Substitutions in a nanobody against an oyster START domain-containing protein

The starting design is a nanobody (VHH) modelled against a START domain-containing protein from Crassostrea gigas. Everything said here about structure and binding comes from computational prediction, not from measurement.

Starting nanobody: QVQLVESGGGSVQAGGSLRLSCAASGYTSSINMYGWFRQAPGKEREGVAALSTSGGSTYYADSVKGRFTVSLDNAKNTVYLQMNSLKPEDTALYYCAALKIYYGGYSLSGFEDYWGQGTQVTVSA

Target, possibly one domain of the full protein: MICFFFWFQPDLRINRACTASAMLGLISPRDFVDLILVRETDECFSTNAISIEYPECPEVKDHVRGWNWSCGMICVKYPDDPNKCKLVSLIQPDIKGMLPKNVVESAIPGSMVEFFTKLEEALKKDGKISS

A model of the two together, with the target as the first chain:
């Protein structure tokens, strides 16, 4: 995924993320232009995002511009165990284009389970978590 | 990692029927759509039929509506294309394809497609 960053402050940026095409070009690549706020409080650490229109990152001809409604990942701290957290995802994408909405929406639960499974495996491999 | 293997191609007279099979193996539970594509000599590959794995919705090119039927046997992980009332213009190499939609932590991560090797269908006048 190709990324473009515009950095306002240490915790605030604009990000362009891209996907590749599929099905011999019948499924167009997507891009998303998101405003991203990173925040830490006593209770959580979170990445908070929403798509925006940004004049310096206009739509490009070969991509379908998607739209993320309010979304992010939240690491909720356990007050009685600093070595544990609860990781929560909020996902509200509109990937636009010609794919049937029922197919796009039905893919979310299974894909999110796979995402967290792979994340857990990667963290164990890197020695970041034990179980 | 999904593998697709087509079978059932062959030669038939115009007006005849054939049934193509596409055996899917590997991590097939993640597949969101299956499709049949074809490529006639000297032409670009075109979509023929597609099937959603959630809810079983089907989609057809106008040139095959009413003559072709796509179906899925979940127990065998096998996609079928029943081709009736075949015409010489249906002569092509037929490919099975599968689509997977990936999401990341909060957004779309991408698409992945898988293709079979193709099976030849030849329709004589």

Residues are numbered sequentially along each chain, not by an antibody scheme. The binder's CDR3 loop makes most of the contacts, resting Tyr103, Tyr106, Leu108 and Phe111 on a largely nonpolar surface and pairing Lys100 with target Glu114. Binder framework residues Phe37, Arg45 and Trp115 cover the target loop around Met23 and Leu24. Every substitution below is in the binder, and each variant is compared with the working design, the best one so far.

1. What does p.Asn32Tyr/p.Asp113Glu do? It causes a large predicted loss. In CDR1, Tyr32 lies against target Leu99, Val103 and Ala107, while binder Ile101 and Tyr103 lose contact with Ala107. In CDR3, Glu113 keeps the hydrogen bond to the backbone of target Met23 but gives up aspartate's packing on Ala22 and Met23. The new ring may displace CDR3, or the longer acid may fit poorly.

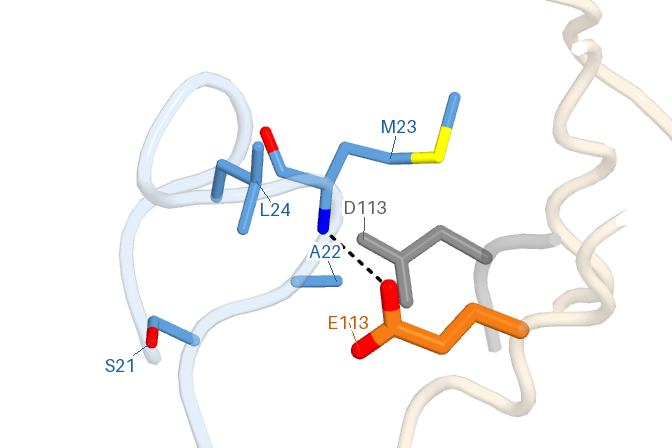
Close-up of p.Asp113Glu, with the old side chain gray, the new one orange and target residues, including Ala22 and Met23, blue. In every panel, a dashed line is a polar contact in that particular model; a bond that most other predictions lack is treated as absent in the text.

2. How does p.Tyr103Arg/p.Tyr106Asp fare? The modelled interface deteriorates sharply. Binder Arg103 keeps target Ile91 and reaches Ser89 and Phe115, but abandons Pro93, Ala107, Ile108 and Ser111. Binder Asp106 only grazes target Thr47, whereas tyrosine covered Ala49, Cys71 and Gly72. Neighbouring CDR3 hydrogen bonds also vanish, suggesting that this charged pair cannot replace the rings' packing.

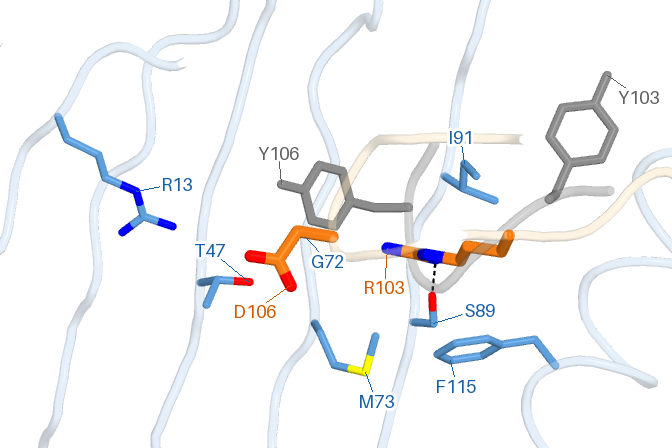
The p.Tyr103Arg/p.Tyr106Asp substitutions with target Thr47, Ser89, Ile91 and Phe115.

3. What follows from p.Asn32Asp/p.Ser107Arg/p.Leu108Pro? The predicted effect is strongly negative, and the nanobody cannot be placed reliably. In the working design, CDR3 Ser107 hydrogen-bonds to target Asn68, and binder Leu108 sits against target Thr19, Arg30, Phe32 and Ile95. Disturbing this stretch is a plausible cause, but no single substitution can be blamed.

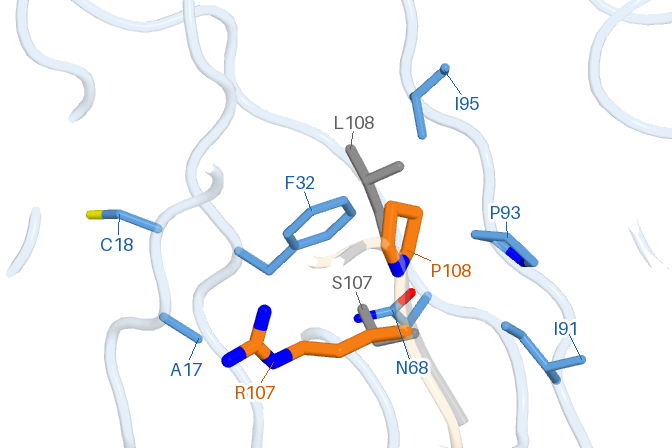
The p.Ser107Arg/p.Leu108Pro substitutions beside target Phe32, Asn68 and Ile95.

4. Where does p.Tyr27Pro/p.Met33Ile/p.Lys100Arg lead? Predicted affinity stays about level, and the starting design is kept. Binder Arg100 preserves lysine's salt bridge to target Glu114, along with its closeness to the like charge of target Lys118. In CDR1, Pro27 drops a faint contact with target Glu114, and Ile33 loosens the packing on target Val103. The conserved charge and modest losses may explain the tolerance.

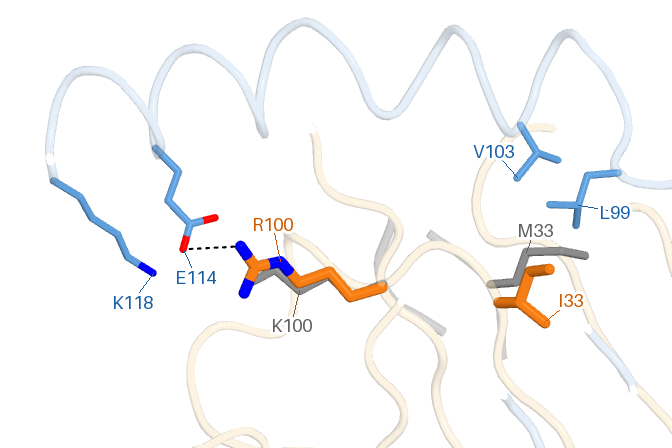
The p.Met33Ile/p.Lys100Arg substitutions with target Val103, Glu114 and Lys118.

5. What comes of p.Ser54Asn/p.Leu99Met? The predicted effect is roughly neutral, so neither is retained. In CDR2, Asn54 adds a hydrogen bond to the backbone of target Asn102. In CDR3, Met99 reaches target Ala22 as well as Met23 and Ile27, while binder Ala97 loses target Met23. Added contacts need not yield a net benefit.

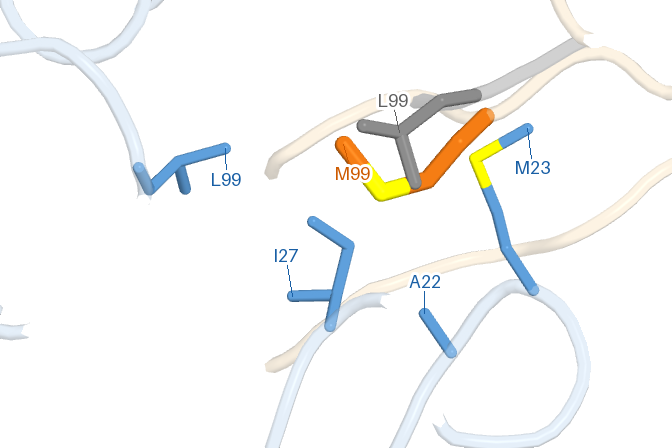
Binder p.Leu99Met among target Ala22, Met23 and Ile27.

6. What is the effect of p.Thr53Arg/p.Tyr106Arg? The variant is predicted to bind more tightly and becomes the working design. Binder Arg106 maintains tyrosine's packing on target Ala49, Cys71 and Gly72 and adds a salt bridge to target Asp34. A long, positive side chain seems to suit a site where the earlier short, negative aspartate lost contact. CDR2 position 53 has no persistent contact before or after, making Arg106 the likelier contributor, although it is not tested alone.

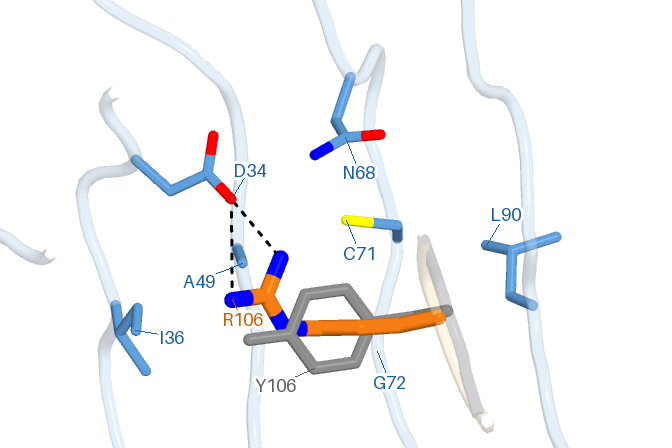
Binder p.Tyr106Arg with target Asp34, Ala49, Cys71 and Gly72.

7. How does the interface respond to p.Ser107Thr/p.Leu108Ser? Predicted affinity decreases greatly. Binder Thr107 loses the hydrogen bond to target Asn68, and binder Ser108 keeps none of leucine's contacts with target Thr19, Arg30, Phe32 and Ile95. Serine is probably too small and polar to cover this patch, though either substitution could contribute.

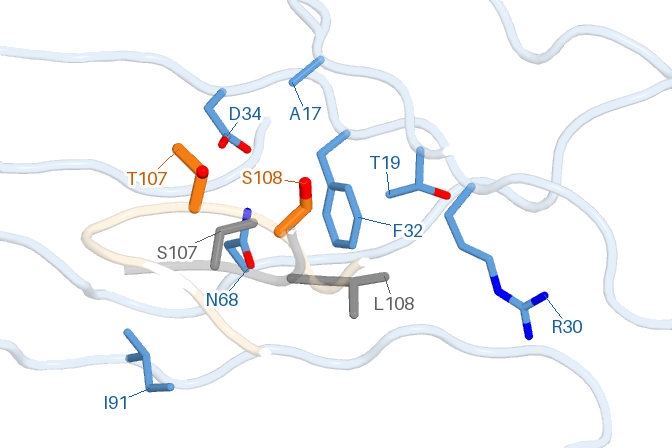
The p.Ser107Thr/p.Leu108Ser substitutions near target Thr19, Arg30, Phe32 and Asn68.

8. What happens with p.Asn32Tyr/p.Gly104Asp/p.Phe111Tyr? There is a large predicted loss, with no dependable model of the complex. Beforehand, binder Phe111 nestles among target Ala22, Ile27, Arg30, Ile95 and Leu99, and binder Gly104 skims target Ile91, Met112 and Phe115. A hydroxyl or a charge may be costly to bury in such surroundings. Binder Tyr32, also present in the first variant, is another suspect.

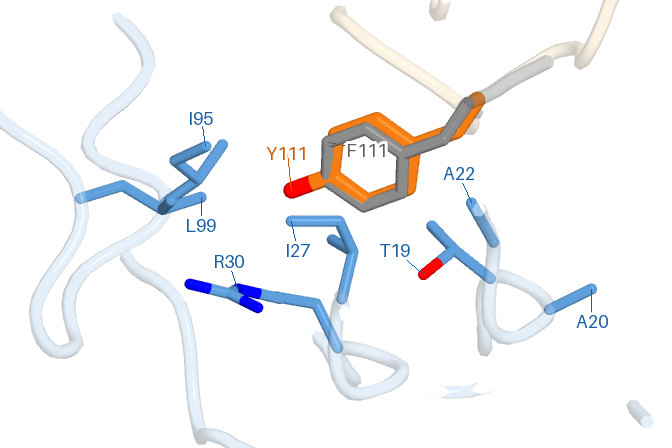
Binder p.Phe111Tyr among target Ala22, Ile27, Arg30 and Ile95.

9. How does p.Ser52Lys/p.Ala98Gly compare? It is predicted to bind more weakly. In CDR2, Lys52 makes fuller contact with target Val103 than serine does, while CDR3 position 98 brushes target Met23 either way. These contacts do not explain the loss.

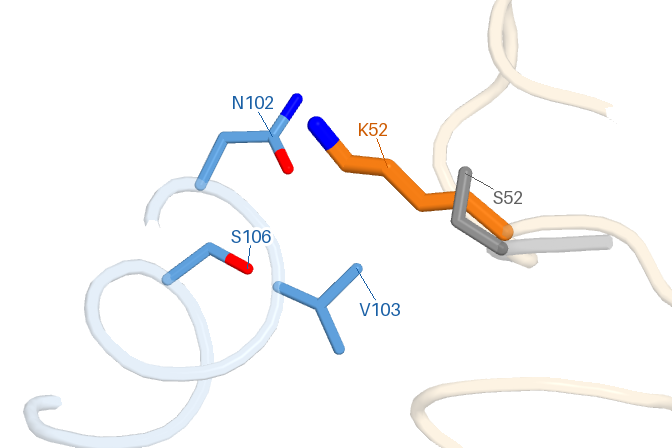
Binder p.Ser52Lys beside target Asn102, Val103 and Ser106.

10. What does p.Tyr102Leu/p.Tyr103Phe bring? The modelled interface improves, and both substitutions carry forward. Binder Phe103 retains the ring's packing and the backbone hydrogen bond to target Ser111, but loses tyrosine's bond to the backbone of target Val104. Binder Leu102, like its predecessor, makes only glancing contact, and binder Ser107 loses its bond to target Asn68. Both lost bonds appear dispensable, but the source of the gain is unclear.

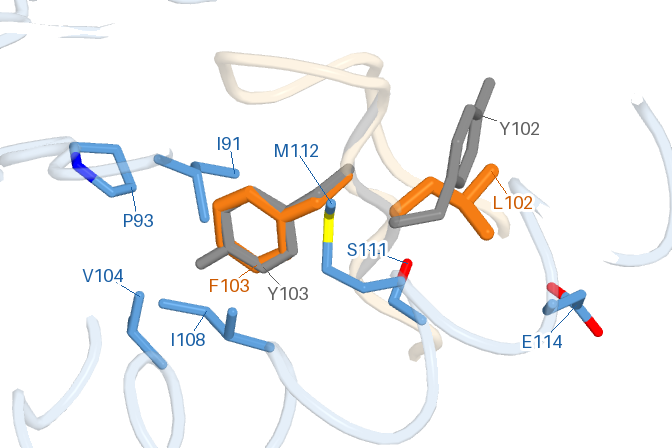
The p.Tyr102Leu/p.Tyr103Phe substitutions with target Ile91, Pro93, Val104 and Ser111.

11. What results from p.Phe103Tyr/p.Gly104Asn/p.Leu108Pro? Predicted affinity increases, and all three enter the working design. Binder Pro108 keeps target Phe32 and Ile95, exchanging Thr19 and Arg30 for Pro93. The restored Tyr103 packs only against target Ile91 and Ser111, and binder Asn104 grazes target Met73 and Phe115. Elsewhere, binder Tyr27 engages target Gly110 and Glu114, while binder Met33, Phe37 and Leu99 shed some packing. The nanobody seems to settle differently, with no one substitution clearly responsible. Pro108 also appears in the third variant, so a poor combination does not condemn each of its members.

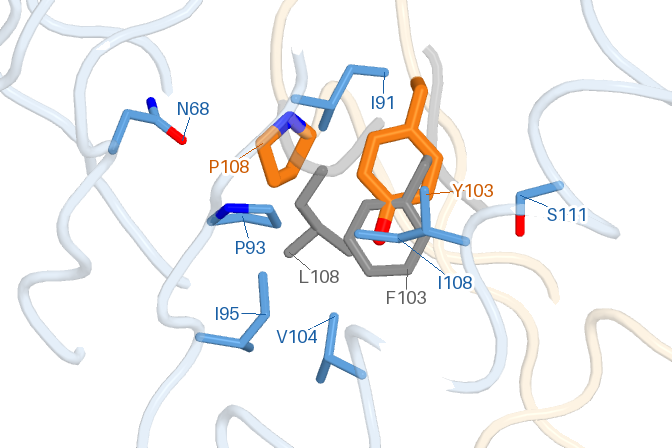
The p.Phe103Tyr/p.Leu108Pro substitutions with target Ile91, Pro93, Ile95 and Ser111.

12. How does p.Ser54Gly/p.Ser107Ile/p.Pro108Ser turn out? The predicted effect is strongly negative, and no trustworthy binding arrangement emerges. Binder Ser54 and Ser107 have only marginal contacts to lose, whereas Pro108 covers target Phe32, Pro93 and Ile95. Serine again looks unsuitable at binder position 108, though position 107 again changes alongside it.

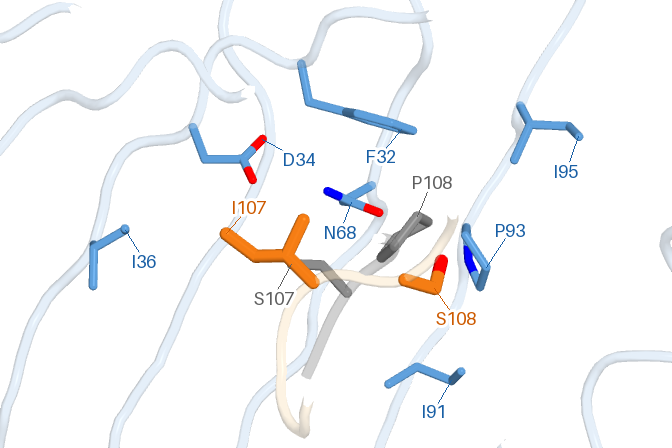
The p.Ser107Ile/p.Pro108Ser substitutions near target Phe32, Asn68, Pro93 and Ile95.

13. What does p.Ser30Ile/p.Tyr103Val do? The modelled interface deteriorates markedly. In CDR1, Ser30 lies against target Gly110 and Ser111 and hydrogen-bonds to Glu114. Isoleucine does none of this, and binder Tyr27 also lets go of that helix. Binder Val103 still meets target Ile91 and Ser111 and adds Met112, so the CDR1 losses offer the more visible explanation, although the missing ring may matter too.

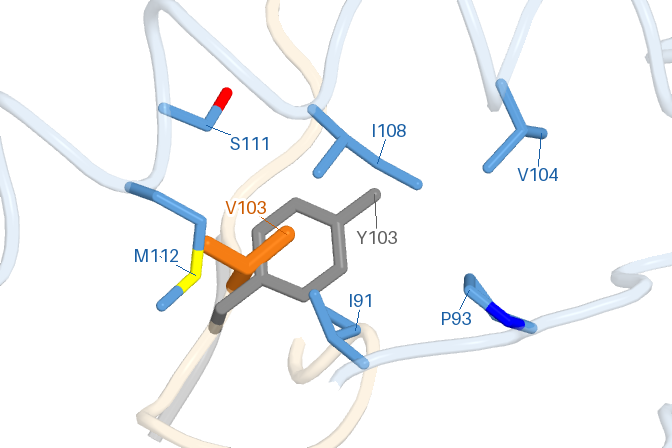
Binder p.Tyr103Val with target Ile91, Ser111 and Met112.

14. Where does p.Ala50Glu/p.Leu99Ile leave the design? It gives a large predicted loss. In CDR2, Glu50 reaches target Pro100, bringing a charge toward a nonpolar loop. Binder Ile99 keeps target Met23 but loses target Leu99, and binder Met33 parts from target Met23, Ile27 and Met98. Disruption of this hydrophobic cluster apparently outweighs the return of the salt bridge between binder Arg106 and target Asp34, which the working design now lacks.

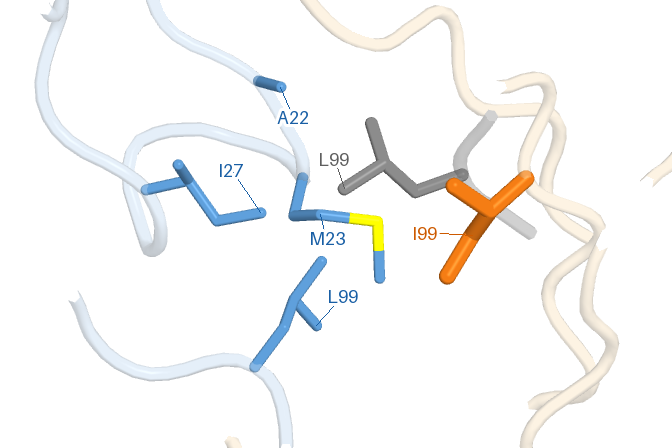
Binder p.Leu99Ile among target Met23, Ile27 and Leu99.

15. What is the outcome of p.Asn32Phe/p.Gly105Gln/p.Gly110His? The variant is predicted to bind much more weakly. Binder Phe32 gains packing on target Val103 and Val104, as does binder His110 on target Thr19. However, CDR3 Gln105 loses glycine's backbone hydrogen bond to target Ser89, and binder Tyr27 and Ser30 pull away from target Gly110. The added bulk may keep both loops from sitting closely.

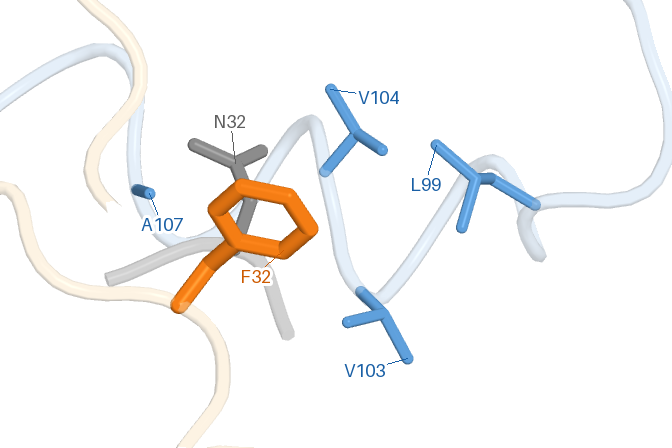
Binder p.Asn32Phe beside target Val103, Val104 and Ala107.

The best design is the eleventh variant, a large predicted gain over the start with a confidently modelled interface. It carries p.Thr53Arg/p.Tyr102Leu/p.Gly104Asn/p.Tyr106Arg/p.Leu108Pro.

Final sequence: QVQLVESGGGSVQAGGSLRLSCAASGYTSSINMYGWFRQAPGKEREGVAALSRSGGSTYYADSVKGRFTVSLDNAKNTVYLQMNSLKPEDTALYYCAALKILYNGRSPSGFEDYWGQGTQVTVSA

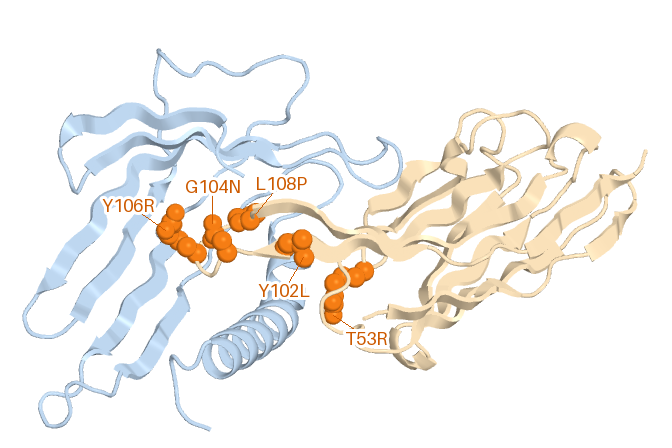
The final complex, with the target pale blue, the binder pale orange and side chains that differ from the start as orange spheres.

The predictions favor a CDR3 with an aromatic ring at 103 against target Ile91 and Ser111, glycine at 105 bonding to target Ser89, and a nonpolar residue at 108, proline or leucine, against target Phe32 and Ile95. They favor arginine at binder 106, which finally rests on target Cys71 and Gly72 and hydrogen-bonds to Thr47.

Around target Met23, Leu24 and Ile27, the favored design supplies hydrophobic cover from binder Met33, Phe37, Leu99, Phe111 and Trp115, with Asp113 bonding to the target backbone. Along the target helix from Val103 to Glu114, it offers hydrogen bonds from binder Tyr27, Ser30 and the now engaged Arg53, plus a positive charge at 100.

The predictions disfavor binder variants with aromatic bulk at 32, serine at 108, acids at 50, 104 or 106, or replacements of Ser30, Gly105 or Ser107. Each of these appears only in combination, so its individual cost remains an inference.